# Shaping a nanobody against a DUF4145 domain

The starting design is a 115-residue nanobody set against a DUF4145 domain-containing protein from Eubacteriales. Its CDR2 lies along one target helix, CDR3 reaches toward another, and the framework meets a nearby loop. All structures and effects here are computed: a prediction, not an assay, decides each outcome.

Target sequence: MTHYLDRIWLYSEFYGEHLRISVQLHEDGNSYAAFLLLFNILELLCKSLKESDDGNVVSDIKWMLDNALITPEEEAFLNGQDGIRKIRNIMTHRNLYEYCFEDDGIVYSFANSETWDIAYANYAPHIIEIMYNAIVNKG

Starting nanobody: EVQLVESGGGLVQAGESLRLSCAASGSSSRPAVMGWYRQPPGKQREGVAAIGSRGNGQYAESVKGRFAISKANAKNTVYLQMNSLRPEDTAVYYCKVIIRLETYWGQGTQVTVSS

Structure prediction before any mutation:
């Protein structure tokens, strides 16, 4: 994990520092806030790699695939409707009290703050890895 | 290096109880997430219970009301109290601990429930 964050920091001190803050928020038990910050940095990084403010995060992630910055599997992970994209939509547009996710047979309500600990731990490492891969592939 | 020490497994009869424990050592950071998983004979590993920073447990439907997960933060130890055990609870039970976004697995402890 640390090496991904250090390399992102070399691309952008601002993005690297705020991803470190996101991880620290999670370690301190503030995982909903950690996830909000993580998604915000992902969106900003996409704009920086694309060098354009046009489009939304879904289209920007597709742009990264189309430009060989990420793999089809990584694009599907970020844009798939039953994973990260669903979580982003719940956080911004939905009544989180009505939603849950299932992982390995355990059902987690988004209304419980513990759920965000589990979700962040399950998803954040791969999100950060994809951000790292996109930076490296951009050159 | 992080090390996990699991204990509490064994052979019991249906309806009896067992308590599993898993102590994490070798890190100055507290685990953000701890959990219990099991692998029944001939099946894939499945989640049993998980506990996060607030100390509230989340459970697989098959164990709700019978199992209780808890932790002792001062000891970096997670527990699984298993009550009203059934033959279908027979499995190797693994603890999982996440410290600074790194996942650690215990070696597993056998739980066998006879009818």
């Amino acid at each position: 994990m640390t090496h991904y964050l250090d390399r992102i920091w070399l691309y952008s001190e601002f993005y690297g520092e705020h991803l470190r803050i996101s991880v620290q928020l999670h370690e301190d038990g503030n995982s909903y806030a950690a996830f909000l910050l993580l998604f915000n940095i992902l969106e900003l990084l996409c704009k920086s790699l694309k060098e354009s403010d046009d489009g939304n995060v879904v289209s920007d992630i597709k742009w990264m695939l189309d430009n060989a910055l990420i793999t089809p599997e990584e694009e599907a992970f970020l844009n798939g409707q039953d994973g990260i994209r669903k979580i982003r939509n719940i956080m911004t547009h939905r009544n989180l009290y009505e939603y849950c996710f299932e992982d390995d047979g355990i059902v987690y309500s988004f209304a419980n703050s513990e759920t965000w600990d589990i979700a962040y731990a399950n998803y954040a490492p791969h999100i950060i890895e994809i951000m790292y891969n996109a930076i490296v592939n951009k050159g | 290096e992080v090390q996990l020490v699991e204990s509490g497994g064994g052979l019991v009869q249906a309806g009896e109880s067992l308590r599993l424990s898993c102590a994490a050592s070798g890190s100055s950071s507290r685990p953000a997430v701890m959990g219990w998983y099991r692998q029944p004979p001939g099946k894939q590993r499945e989640g049993v219970a998980a506990i996060g920073s607030r100390g509230n447990g989340q459970y697989a439907e098959s164990v709700k009301g019978r199992f209780a997960i808890s932790k002792a933060n001062a000891k970096n130890t997670v527990y699984l109290q298993m009550n009203s055990l059934r033959p279908e609870d027979t499995a190797v039970y693994y603890c999982k601990v996440i410290i600074r976004l790194e996942t650690y697995w215990g070696q597993g402890t056998q739980v066998t429930v006879s009818s």

Numbering runs sequentially along each chain, without an antibody scheme. Binder residues 52 to 56 hydrogen bond through their backbone to target E114, and binder L101 nestles among target M1, V23, H26, Y120 and P125. Framework Y37 and G47 meet target D104. Each trial is compared with the reference, the best design so far.

## The central patch and CDR1

V33→G + A50→I is predicted to render the binder far less potent at binding the target. In the reference, binder V33 rests against target D117 and I118, and binder A50 against target Y108. The variant has no reliable pose. Glycine may leave a cavity, or isoleucine may crowd the tyrosine.

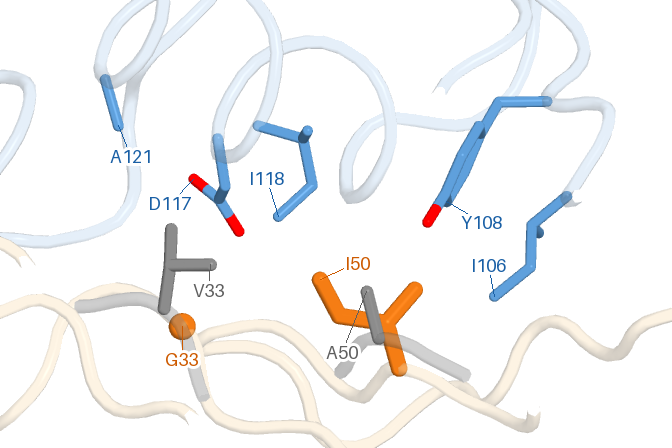
V33→G + A50→I near target Y108, D117 and I118, with old side chains gray, new ones orange and target residues blue. Each close-up shows one of several predicted models, with close polar atoms joined by dashes; some don't hold up in repeat predictions, and the text doesn't count them.

Next comes the S29→Y + R30→S variant, whose predicted binding is stronger than that of the reference. Binder position 29 has no consistent contact either way, and position 30 only grazes target E27 before and after. Binder E102 gains a hydrogen bond to the backbone of target M1, so the benefit may be indirect. Both edits carry forward.

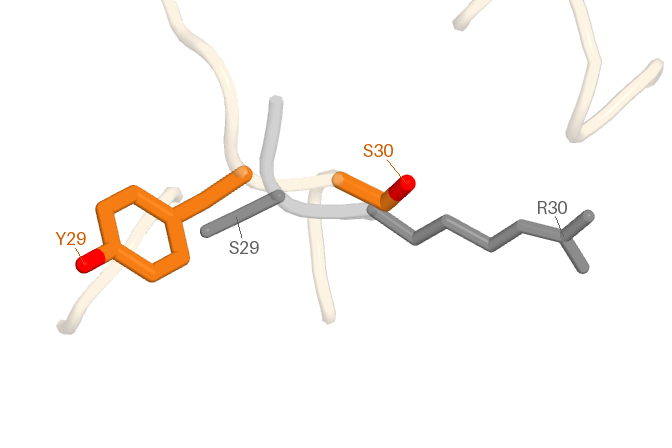
S29→Y + R30→S, with no target residue close enough to be drawn.

## The CDR2 and CDR3 loops

Our calculations indicate that N56→D + R100→K disfavors complex formation. Binder position 56 still lies against target E114, but aspartate brings a negative charge beside that glutamate, a plausible source of repulsion. Binder K100 makes a backbone hydrogen bond to target E27, where arginine leaned against it.

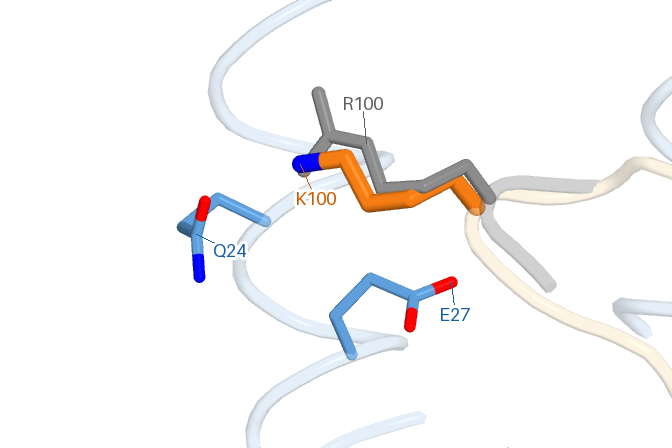
R100→K beside target Q24 and E27.

K96→N + L101→M renders the binder much less potent in the model. Binder K96 only brushes target N122, whereas L101 fills the largely hydrophobic pocket around target V23 and Y120. No dependable pose emerges. Flexible methionine may fit that pocket less well than leucine, though the lost lysine could also matter.

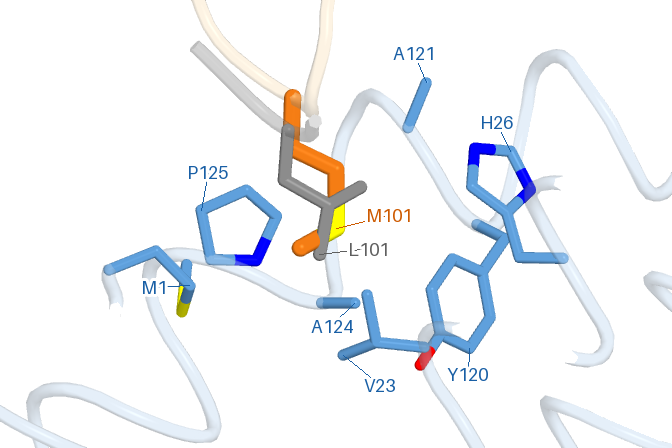
L101→M among target M1, V23, H26, Y120 and P125.

For Q58→M + L101→I, computed binding is weaker than that of the reference. Binder M58 keeps glutamine's contact with target Y108 and extends to E114 and I118. Binder I101 retains target M1, V23 and Y120 but loses H26 and P125. Isoleucine branches closer to the backbone, which may spoil the fit.

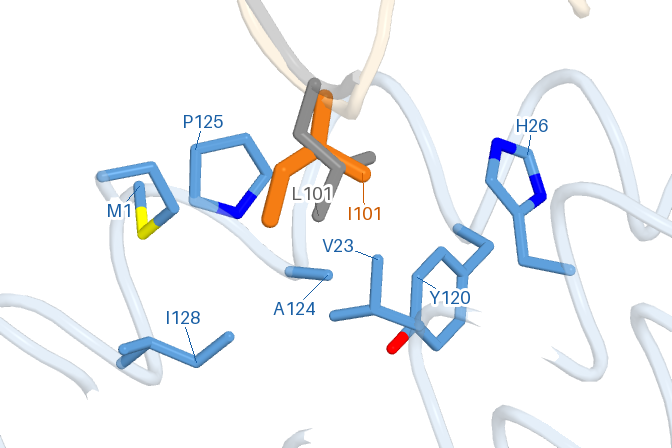
L101→I near target M1, V23, H26, Y120 and P125.

The calculations indicate that R54→Y + E102→N works against complex formation. Binder Y54 preserves arginine's contacts with target S113 and E114 and adds a hydrogen bond to the backbone of target G29. Binder N102, however, only skims target M1, and losing glutamate's hydrogen bond there may outweigh the addition.

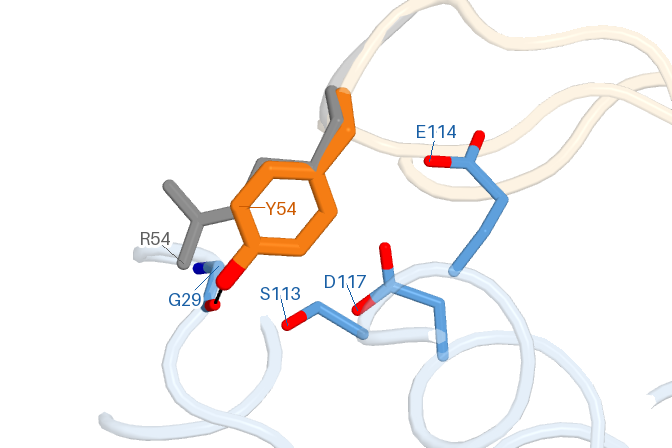
R54→Y beside target G29, S113 and E114.

## Around target H26 and the neighboring pocket

A32→S + Q58→M is expected to make the binder more potent. Binder S32 stays against target H26, as alanine did, and adds a hydrogen bond with little extra bulk. Binder M58 again spreads from target Y108 to E114 and I118, a surface whose ring and aliphatic parts suit methionine.

Either edit could supply the gain, which comes despite lost contacts: binder N56 no longer presses against target E114, L101 leaves target P125, and E102 releases target M1. This variant becomes the reference.

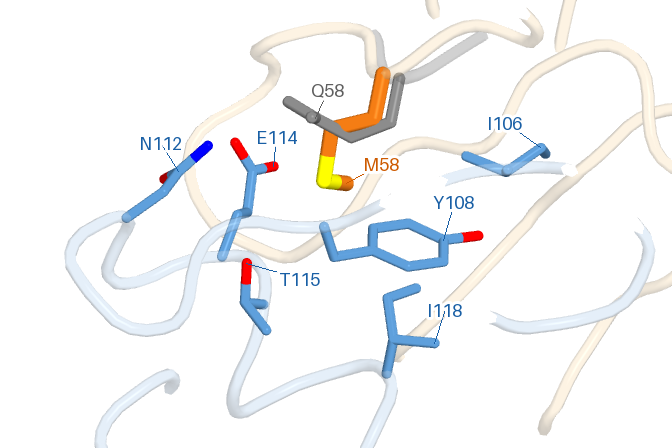
Q58→M near target Y108, E114 and I118.

The R54→S + L101→G variant has far weaker predicted binding than the reference. Binder R54 lay against target E114, and L101 against target M1, V23 and Y120. With both side chains cut back, no convincing pose remains. Emptying the pocket is a likely cause, although the pair does not isolate it.

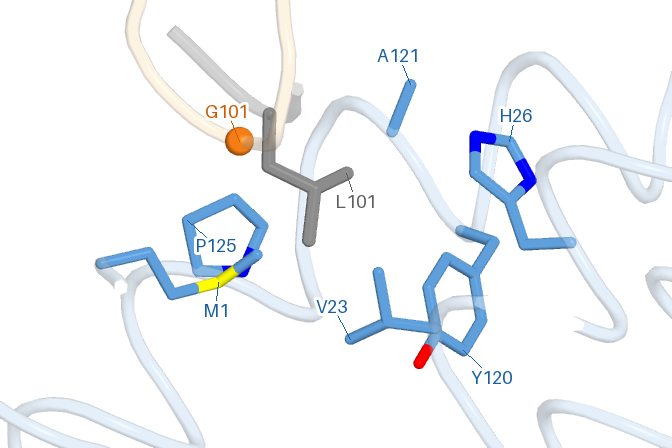
L101→G at the pocket formed by target M1, V23 and Y120.

Our calculations indicate that S32→V + L101→I strongly disfavors the complex. Binder V32 touches target H26, E27 and D117 but cannot make serine's hydrogen bond, while I101 keeps leucine's partners. Binder R100 gains a salt bridge to target E27 and a backbone hydrogen bond to H26, yet binder S53 loses its backbone bond to target E114. Valine's bulk may shift how the loops sit.

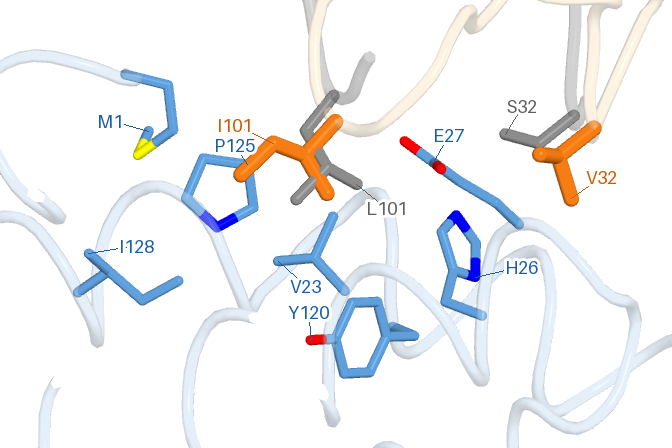
S32→V + L101→I near target M1, V23, H26, E27 and Y120.

I98→W + L101→H leaves the binder far less potent by prediction. Binder I98 sat against target A121 and L101 in its pocket, but the variant has no trustworthy pose. Tryptophan may be too large for the helix surface, and histidine too polar for the pocket.

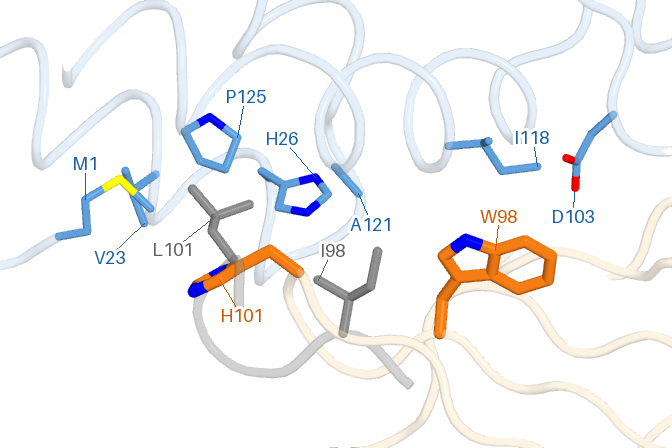
I98→W + L101→H near target M1, V23, H26 and A121.

With S32→R + K96→R, modelled binding is much weaker than that of the reference. Binder R32 lies against target H26 and E27, trading serine's hydrogen bond to H26 for one to the E27 backbone. Binder R96 bonds to target N122, which lysine only grazed. Meanwhile binder L101 leaves target M1 and meets A121, suggesting that the larger side chains displace CDR3.

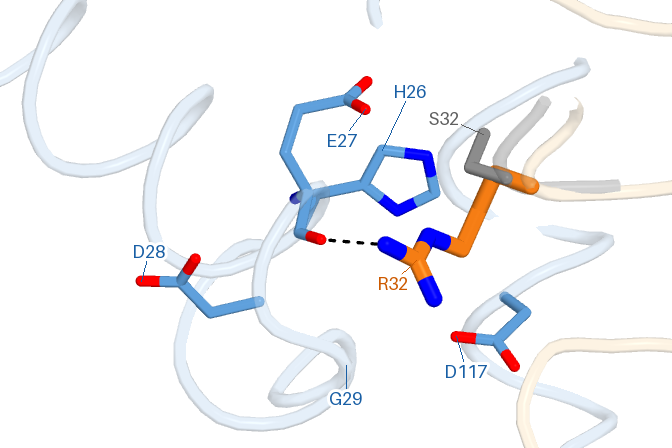
S32→R beside target H26, E27 and D117.

## The helix from target S113 to A121, and its flanks

The calculations indicate that R54→I + I98→V favors complex formation. Binder I54 keeps arginine's backbone hydrogen bond and close contact with target E114, so a positive charge appears unnecessary here. The smaller binder V98 still meets target A121, and binder E102 recovers its bond to the target M1 backbone. Compact side chains may let the loops settle, though the contacts say little about which edit helps. Both join the reference.

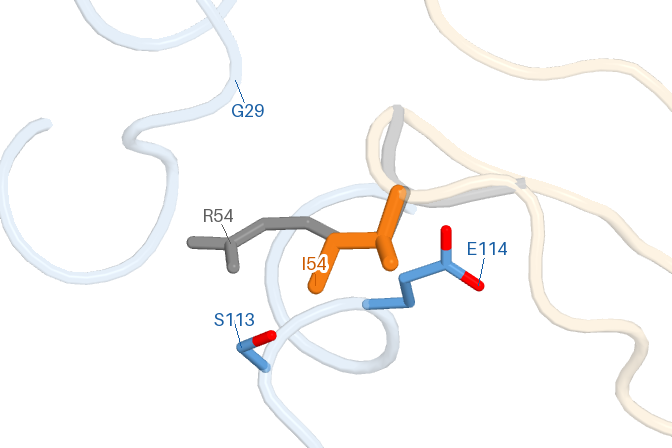
R54→I near target G29, S113 and E114.

I54→N + G55→K is predicted to render the binder less potent. Both binder positions keep their backbone bonds to target E114, and N54 retains isoleucine's packing while adding a hydrogen bond to target S113. These contacts do not explain the decline. The turn may need glycine's conformational freedom.

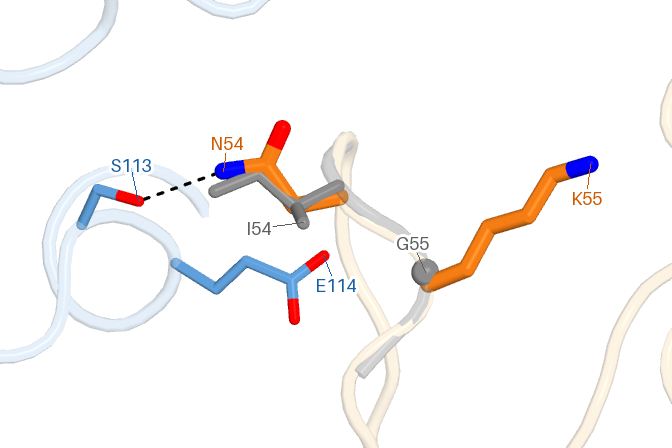
I54→N + G55→K beside target S113 and E114.

In the S30→T + L101→Y variant, predicted binding is far weaker than that of the reference. Binder T30 loses serine's faint touch on target E27. Binder Y101 keeps target M1 and V23 but exchanges Y120 for L5 and P125. Binder R100 gains a salt bridge to target E27, while I54 and E102 lose their hydrogen bonds to target E114 and M1. The larger ring may push the binder out of position.

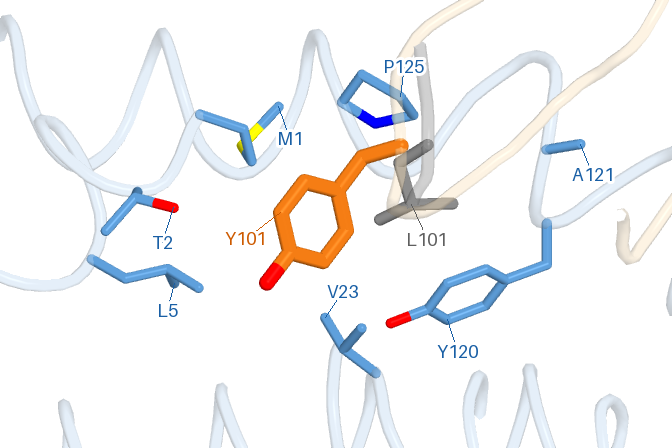
L101→Y among target M1, L5, V23, Y120 and P125.

Our calculations indicate that S32→A + G55→Y heavily disfavors complex formation. Binder A32 still touches target H26 but lacks the hydrogen bond, while Y55 keeps glycine's backbone bond to target E114. Alanine was tolerated in earlier references, so strain from replacing glycine may contribute alongside the missing hydroxyl.

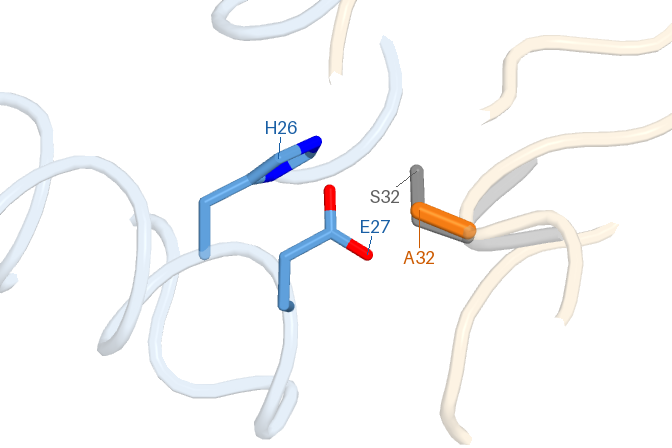
S32→A beside target H26 and E27.

## The whole interface

The best design carries S29→Y + R30→S + A32→S + R54→I + Q58→M + I98→V. Its predicted binding is far better than that of the start, and its interface is modelled with confidence.

Final nanobody: EVQLVESGGGLVQAGESLRLSCAASGSSYSPSVMGWYRQPPGKQREGVAAIGSIGNGMYAESVKGRFAISKANAKNTVYLQMNSLRPEDTAVYYCKVVIRLETYWGQGTQVTVSS

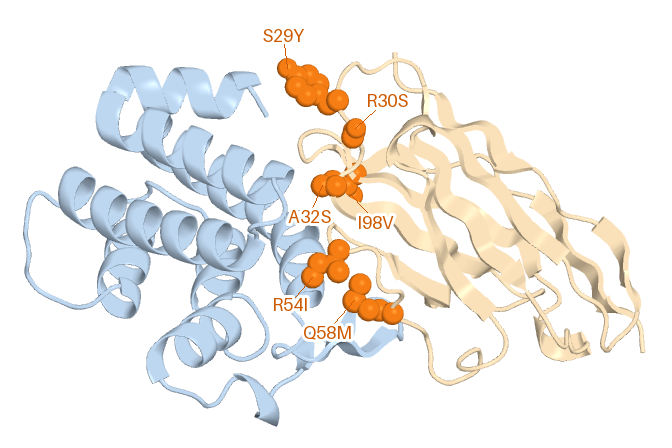
The final complex, with the target pale blue, the binder pale orange and side chains that differ from the start as orange spheres.

The predictions favor a close fit built from modest side chains, though every edit came paired, so single-position preferences remain inferences. Binder position 101 appears to want leucine against target M1, V23 and Y120, since every variant replacing it fares worse. Position 32 favors a small hydrogen-bonding serine beside target H26, and E102 can bond to the target M1 backbone.

Along the other helix, the favored design uses binder backbone at 54 to 56 to hold target E114, with isoleucine at 54, glycine at 55 and S53 bonding to target D117. Binder V33, A50, M58 and V98 provide nonpolar cover for target Y108, I118 and A121, while framework Y37 and G47 meet target D104.

The predictions argue against negative charge at binder position 56, bulk at 32 or 55, and emptying or enlarging the side chain at 101. Extra hydrogen bonds and salt bridges do not appear to compensate for disturbing this fit.